# Exploring an antibody interface with a Pseudomonas DUF3077 protein

The starting design is an antibody Fv that sits against a largely helical DUF3077 domain-containing protein from Pseudomonas.

Target sequence: MTHSPSPIFLIAPDIDNHTLLEYACVSLASASAMASDFARDLKGPQGQVLLGIQQSIMLGELAVNRALDNLDQP

Starting design: VH: EVQLVESGGGLVQPGRSLRLSCAASGFTFSTSQMHWVRQVPGKGLEWVSGILLDDDNIGYVKSVKGRFTISRDNAKNSLYLQMNSLRAEDTALYYCVKDGYDKKEGRYTSSWGQGTLVTVSS VL: DIQMTQSPSTLSASVGDRVTITCRASQSILRRLAWYQQKPGKAPKFLIYKASNLARGTPSRFSGSGDGTEFSLTISSLQPDDFATYYCLENFMIVRTFGQGTKVEIK

Folding the sequences together gives this model.
């Protein structure tokens, strides 16, 4: 069962973009680490699929970090 | 101005529990990243636990995982650390820390309280 | 957990010297590294975020650099106020790690 989004996104609609992107960076990094850890426990094709998923998460994290860096530029 | 006031420290025996509190003001607590950091007097800093926005992103250093619980109460602008099964190596000054982007200030900040001392000794 | 190796542990220097402190991460943390300054009896002071951005109030003689696994803090001309202990902090994931600290002392 997937975890529903935090109620903070529903209750505080004026959360600034810096805070949103920081949250996304940390969440994606944590998910990437969990996927890598789980993939080490799997053998064969399932492990390879999970590593592919981890790589997609990592690419999303890099894009979000770039967006955050752009937002921080004067 | 940001203010963070820790309380709840003291002298306790190993195996006992303490609950630390941090009263916060001067910033939007509900959207702030909050952390506990400890320091043995004369030694380096050790990050203990952190909570982003809400319960979805909580972390602990390995040495306290399963024994300590971080929580926040946005209605009371308060951060907590429930410390169970305390050990001598948990003896330290515990800081409450707010960091990340501060919308009111328009800049990144890292604000620290003065700390509350926890001594775990027989 | 990510390991942070900070060096040197202690650095002796004179006013006016250029000093450099390094941190190495056990894996890439992109640029998600902060630097803090701590004087005895005081809480740490925020110096640098995201490897190279000066926090408000950080004197311009401080600079940070690095990306990935290797990072440095440089003080271009050491002042009396700069004798302190310096810590790096990775904030890449929810679990964070400080370096061991570098004490900058008067030679």
């Amino acid at each position: 069962m997937t975890h529903s989004p935090s109620p903070i996104f529903l209750i505080a609609p004026d959360i600034d973009n810096h805070t949103l992107l920081e949250y996304a960076c940390v969440s994606l990094a944590s998910a990437s680490a969990m996927a890598s850890d789980f993939a080490r426990d799997l053998k064969g094709p399932q492990g390879q699929v999970l590593l592919g998923i981890q790589q997609s998460i990592m690419l999303g994290e890099l894009a979000v970090n770039r967006a955050l860096d752009n937002l921080d530029q004067p | 101005e940001v203010q963070l006031v820790e309380s709840g420290g003291g002298l306790v025996q190993p195996g006992r529990s303490l609950r630390l509190s941090c009263a916060a003001s001067g910033f939007t607590f509900s959207t702030s990243q909050m952390h506990w950091v400890r320091q043995v007097p004369g030694k380096g800093l050790e990050w203990v636990s952190g909570i982003l926005l809400d319960d979805d992103n909580i972390g602990y250093v390995k040495s306290v995982k399963g024994r300590f619980t971080i929580s926040r109460d946005n209605a009371k602008n308060s951060l907590y650390l429930q410390m169970n099964s305390l050990r001598a190596e948990d003896t330290a000054l515990y800081y409450c820390v707010k960091d990340g982007y501060d919308k009111k200030e328009g800049r990144y900040t890292s604000s620290w309280g003065q700390g509350t001392l926890v001594t775990v000794s027989s | 957990d990510i390991q942070m190796t900070q060096s040197p542990s202690t650095l002796s220097a004179s006013v006016g010297d250029r000093v450099t402190i390094t941190c190495r991460a056990s894996q890439s943390i992109l640029r998600r590294l902060a630097w803090y300054q701590q004087k005895p009896g005081k809480a740490p002071k925020f110096l640098i975020y995201k490897a190279s951005n000066l926090a408000r109030g950080t004197p311009s003689r401080f600079s940070g650099s690095g990306d990935g696994t290797e990072f440095s803090l440089t003080i271009s001309s050491l002042q009396p106020d700069d004798f302190a202990t310096y810590y790096c902090l990775e904030n890449f994931m929810i679990v964070r790690t400080f370096g061991q600290g570098t004490k900058v002392e008067i030679k």

All structures and binding effects here are predictions drawn from modelled interfaces, and none has been measured. Residues are numbered sequentially along each chain, without an antibody numbering scheme.

The heavy chain covers the target's N-terminal region and the helix carrying His18, Tyr23 and Val26, and also reaches target Asp72. The light chain meets target Ala29 and a later helical stretch that includes Glu61, Leu62, Asn65 and Asp72. Each mutant is compared with the parent, meaning the best design so far.

## 1. What happens with light R32V?

Light Arg32, in CDR-L1, lies at the edge of contact with target Glu22, Cys25, Val26, Asn65 and Leu68. The valine mutant ranks far lower, and the model cannot place it reliably on the target. A long, positive side chain may matter among these partly polar neighbours, even when its contacts look faint.

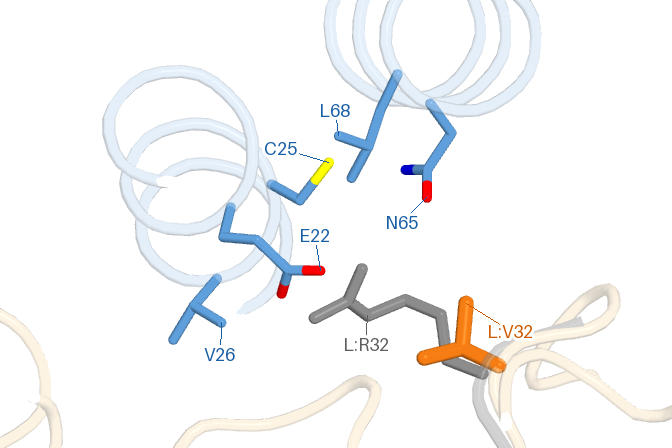
Light R32V is overlaid on the parent's pose near target Glu22, Val26 and Asn65, with the old side chain gray, the new one orange and target residues blue. Only one of the repeated predictions is pictured each time, with dashes for its possible hydrogen bonds; a bond that most other predictions lack is treated as absent in the text.

## 2. How does heavy Y101L fare?

Heavy Tyr101, in CDR-H3, rests against target His18. The calculation strongly disfavors leucine here. No trustworthy pose emerges, so any explanation is tentative, but a flat aromatic ring may suit the histidine better than a branched aliphatic group.

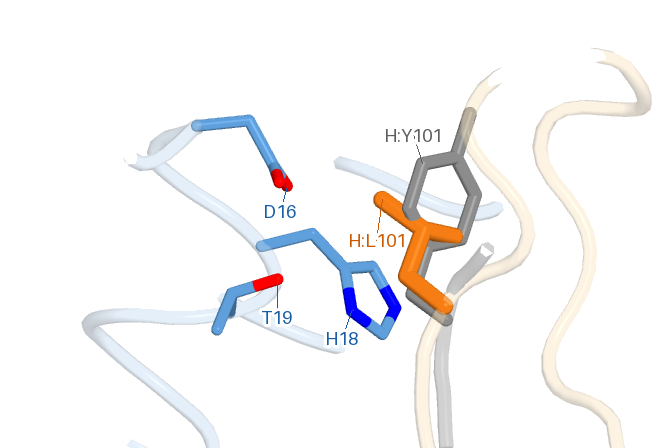
Heavy Y101L is shown beside target Asp16, His18 and Thr19.

## 3. What comes of heavy L53Y/D56E/Y108D with light L30F?

Heavy Leu53 contacts target Ile8 and Tyr23, and heavy Asp56 hydrogen-bonds to His3. Heavy Tyr108 lies against target His18, Glu22 and Asp72, with a hydrogen bond to the last, while light Leu30 meets Leu62 and Asn65. This combination ranks lower.

Heavy Tyr53 trades target Ile8 for Thr19, heavy Glu56 only grazes Ser6 and Pro7, and light Phe30 adds Glu61. Heavy Asp108 brings a negative charge close to target Glu22. That repulsion is a plausible cost, though the mutations are not separated and neighbouring contacts also disappear.

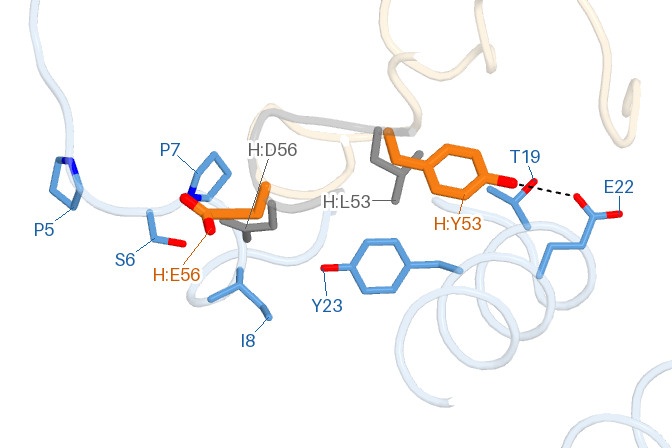
Heavy L53Y/D56E appears with target Ser6, Pro7, Ile8, Thr19 and Tyr23.

## 4. What does light R32K do?

Lysine replaces the arginine that skirts target Glu22, Asn65 and their neighbours. The ranking is about the same, and the parent stays. Light Lys32 hydrogen-bonds to target Asn65. Set beside the valine result, this suggests that length, positive charge or both matter more than arginine's particular head group.

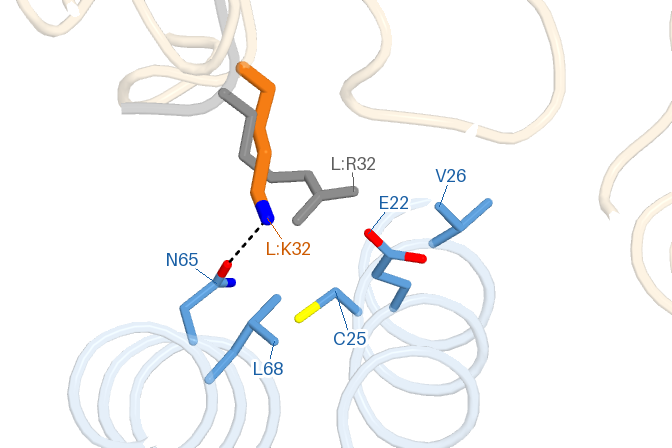
Light R32K is shown among target Glu22, Cys25, Val26, Asn65 and Leu68.

## 5. How does heavy L52N pair with light L30M?

Heavy Leu52, in CDR-H2, lies against target Tyr23 and Val26, and light Leu30 against Leu62 and Asn65. The pair is disfavored by the calculation.

Light Met30 gains target Glu61, but heavy Asn52 loses Val26, and heavy Tyr108 loses its hydrogen bond to Asp72. A polar amide probably suits the Tyr23 and Val26 surface less well than leucine, although either mutation could be responsible.

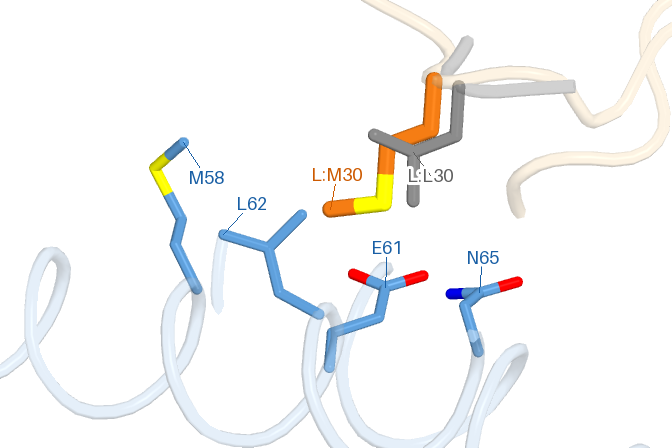
Light L30M is drawn with target Met58, Glu61, Leu62 and Asn65.

## 6. What follows from light F92R?

Light Phe92, in CDR-L3, touches target Ala29 and Glu61. The arginine mutant ranks higher and becomes the parent.

Light Arg92 keeps the Ala29 contact and forms a salt bridge with Glu61. Giving that carboxylate a positive partner likely explains the gain, which comes despite some lost heavy-chain contacts, including the hydrogen bond from heavy Asn57 to target Ser27.

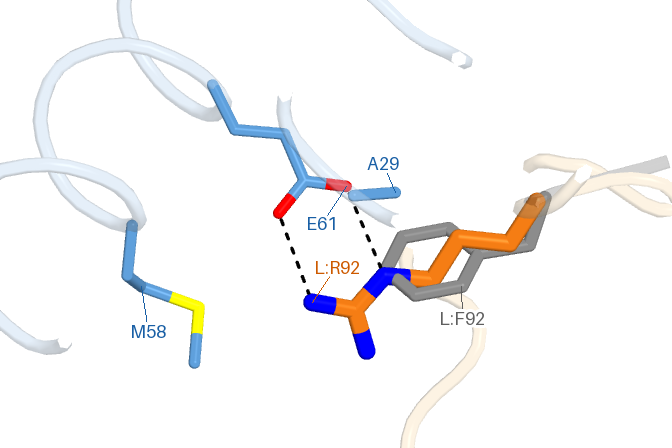
Light F92R is shown near target Ala29, Met58 and Glu61.

## 7. What about heavy D99L/Y101W with light R32K/M93A?

Heavy Asp99 has no lasting target contact, and heavy Tyr101 rests on His18. In this parent, light Arg32 forms a salt bridge with target Glu22, and light Met93 touches Ala29 and Ser30. The calculation favors this mutant, so all four mutations carry forward.

Heavy Trp101 keeps target His18, hydrogen-bonds to Asp16 and makes a backbone hydrogen bond to Glu22. Light Lys32 bonds to target Asn65, light Ala93 preserves methionine's contacts, and heavy Leu99 makes no steady contact. Nearby, light Ile94 gains a backbone hydrogen bond to target Ser30. Tryptophan's broad ring and NH donor offer an appealing explanation, but its contribution is not isolated.

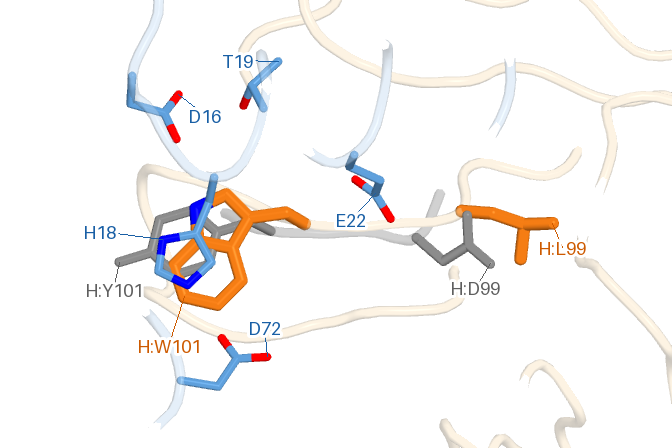
Heavy Y101W/D99L appears with target Asp16, His18, Thr19, Glu22 and Asp72.

## 8. Does heavy T31I make a difference?

Heavy Thr31, in CDR-H1, sits against target Ile15. The calculation has no clear preference, and threonine remains. Isoleucine loses Ile15 and only brushes Thr19, suggesting that this contact contributes little.

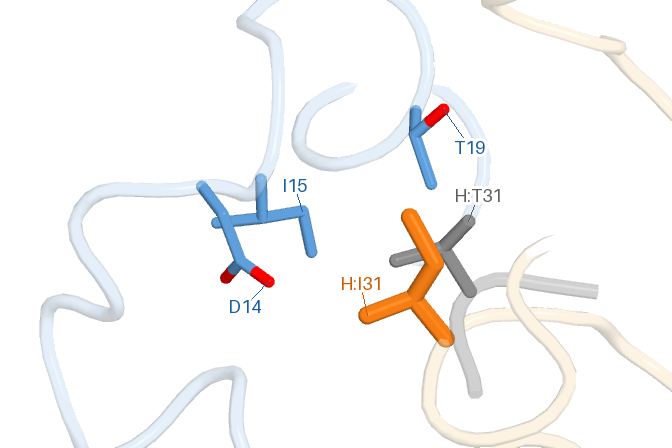
Heavy T31I is shown beside target Asp14, Ile15 and Thr19.

## 9. Where does heavy L53Y with light R31S/R92N/I94T lead?

Heavy Leu53 contacts target Ile8 and Tyr23, while light Arg31 has no consistent partner. Light Arg92 pairs with target Glu61, and light Ile94 makes its backbone bond to Ser30. This mutant ranks much lower.

Heavy Tyr53 adds target Thr19, and light Ser31 remains unengaged. Light Asn92 and Thr94 barely reach the target, giving up the salt bridge and the backbone bond. Loosening CDR-L3 is a likely cause, though heavy-chain contacts shift too and the blame cannot be divided.

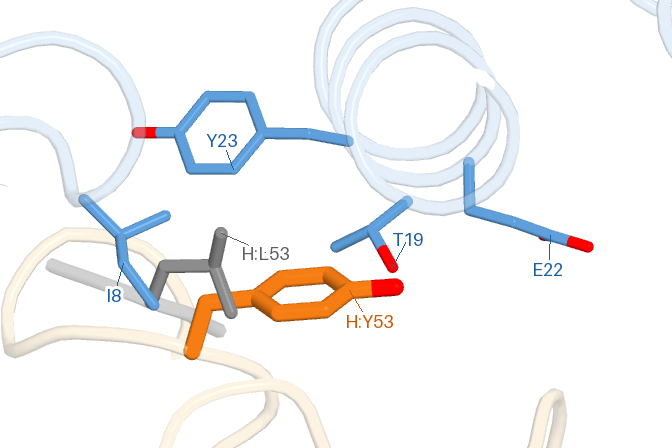
Heavy L53Y is drawn with target Ile8, Thr19, Glu22 and Tyr23.

## 10. How does light L30I compare?

Light Leu30 now touches only target Leu62. With isoleucine the ranking hardly moves, so the parent is kept. The Leu62 contact persists, and this hydrophobic spot apparently accepts either branching pattern.

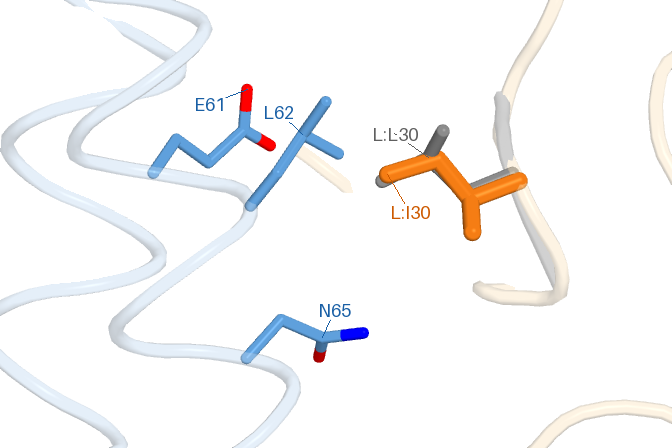
Light L30I appears near target Glu61, Leu62 and Asn65.

## 11. What is the effect of heavy L53M/D56F?

In CDR-H2, heavy Leu53 lies against target Ile8 and Tyr23, while heavy Asp56 now only skims Ser6. The pair is favored by the calculation and forms the new parent.

Heavy Met53 gives up target Ile8 but keeps Tyr23 and reaches Phe9 and Ile15. Heavy Phe56 settles against target His3. A flexible methionine may fit this hydrophobic cluster well, and phenylalanine offers histidine a ring face. Either or both could outweigh the lost hydrogen bond between heavy Asp54 and target Ser6.

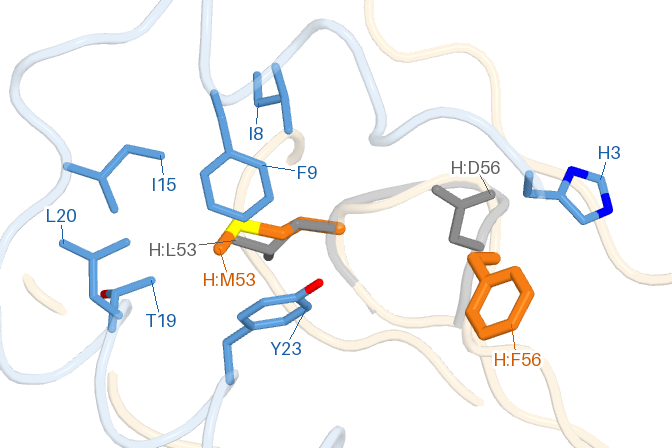
Heavy L53M/D56F is shown with target His3, Ile8, Phe9, Ile15 and Tyr23.

## 12. What happens with light R96I?

Light Arg96, in CDR-L3, makes only marginal contact with target Val26. The mutant ranks about level with the parent and is not adopted. Isoleucine finds no stable partner, consistent with a minor role for this side chain at the interface.

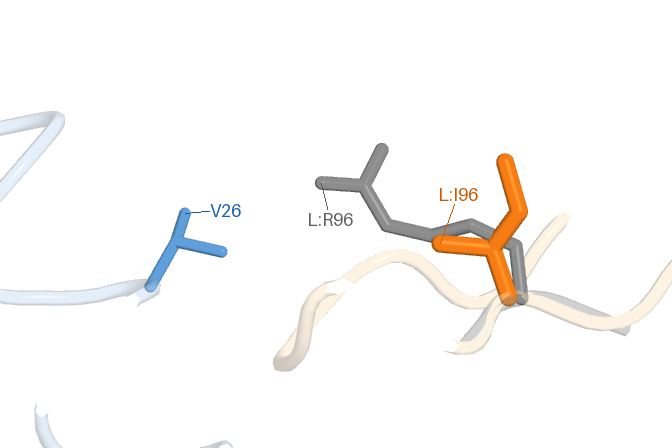
Light R96I is drawn near target Val26.

## 13. How does heavy D54Y/W101H combine with light R92I/A93W?

Heavy Asp54 now hydrogen-bonds to target Tyr23, and heavy Trp101 engages Asp16, His18 and Glu22. Light Arg92 pairs with target Glu61, and light Ala93 touches Ala29 and Ser30. The combination is heavily disfavored.

Heavy Tyr54 turns to target Phe9 and Ile11, heavy His101 retains only His18, and light Ile92 cannot form the salt bridge. Light Trp93 adds target Ala33, but heavy Tyr108 loses Asp72. The new nonpolar contacts seem unable to replace so much polar pairing, although no single mutation can be held responsible.

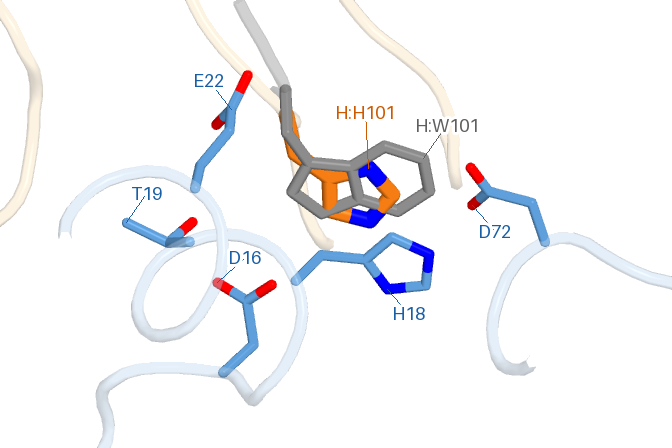
Heavy W101H appears with target Asp16, His18, Thr19, Glu22 and Asp72.

## 14. What does light A93S do?

Light Ala93 lies against target Ala29 and Ser30. Serine leaves the ranking essentially unchanged, and alanine stays. The contacts are the same, so a small side chain appears sufficient, with no evident benefit from a hydroxyl.

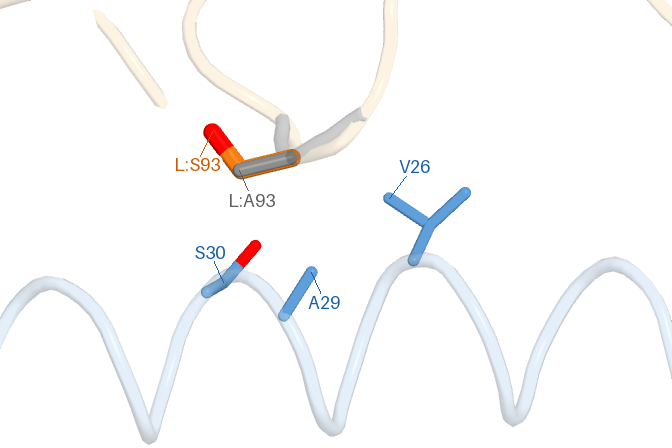
Light A93S is shown beside target Val26, Ala29 and Ser30.

## 15. What comes of heavy S30R with light L30I?

Heavy Ser30, in CDR-H1, is barely within reach of target Ile8, and light Leu30 touches Leu62. The calculation rates this mutant much like the parent, which is retained. Light Ile30 again keeps Leu62. Heavy Arg30 grazes target Ile8, Ala12 and Asp14 without forming a salt bridge, which may be why its charge brings no clear gain.

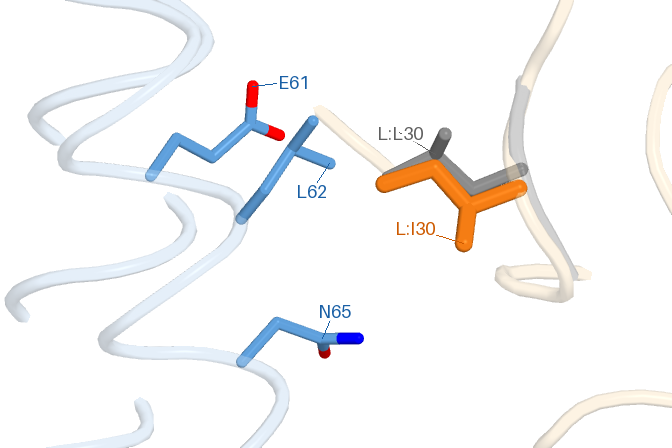
Light L30I is drawn with target Glu61, Leu62 and Asn65.

## 16. How does light R92W/I94L fare?

Light Arg92 holds the salt bridge to target Glu61, and light Ile94 the backbone bond to Ser30. This pair ranks lower.

Light Leu94 preserves that bond and adds target Val26. Light Trp92 lies against Ala29 and Glu61, much as the original phenylalanine did. Losing the charge pair is the likelier cost, in keeping with the isolated F92R result, although leucine is not tested alone.

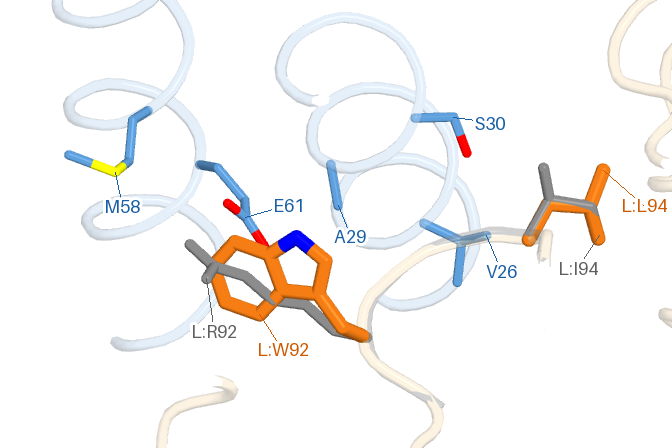
Light R92W/I94L appears with target Val26, Ala29, Ser30, Met58 and Glu61.

## What this target wants from a binder

The best design overall is mutant 11, carrying heavy L53M/D56F/D99L/Y101W and light R32K/F92R/M93A. It ranks far higher than the start, and its interface is predicted with confidence.

Final design: VH: EVQLVESGGGLVQPGRSLRLSCAASGFTFSTSQMHWVRQVPGKGLEWVSGILMDDFNIGYVKSVKGRFTISRDNAKNSLYLQMNSLRAEDTALYYCVKLGWDKKEGRYTSSWGQGTLVTVSS VL: DIQMTQSPSTLSASVGDRVTITCRASQSILRKLAWYQQKPGKAPKFLIYKASNLARGTPSRFSGSGDGTEFSLTISSLQPDDFATYYCLENRAIVRTFGQGTKVEIK

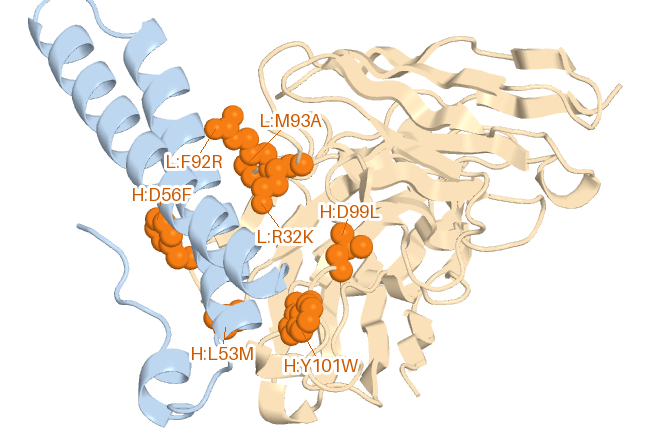
The final complex shows the target in pale blue, the binder in pale orange and the side chains changed from the start as orange spheres.

The predictions favor positive and hydrogen-bonding groups along the target's acidic and polar surface. Arginine at light 92, facing Glu61, is the clearest single gain. Light 32 accepts lysine or arginine near target Asn65 and Glu22. The best model also pairs light Lys50 with target Asp69 and Asp72, and heavy Tyr108 with Asp72.

At heavy 101, the predictions favor a large aromatic side chain against target His18, with tryptophan also reaching Asp16. CDR-H2 appears to need a mixture: hydrophobic Leu52 and Met53 around target Tyr23, Val26, Phe9 and Ile15, aromatic Phe56 at His3, and polar Asp54 and Asn57 bonding to Tyr23 and Ser27. These CDR-H2 preferences are less certain because they come from combined mutations. Light 30 accepts leucine or isoleucine, and light 93 can be small.

The calculations argue against valine at light 32, leucine at heavy 101 and an uncharged residue at light 92. More tentatively, they discourage a negative charge at heavy 108 near target Glu22, and exchanging established polar pairs for extra bulk.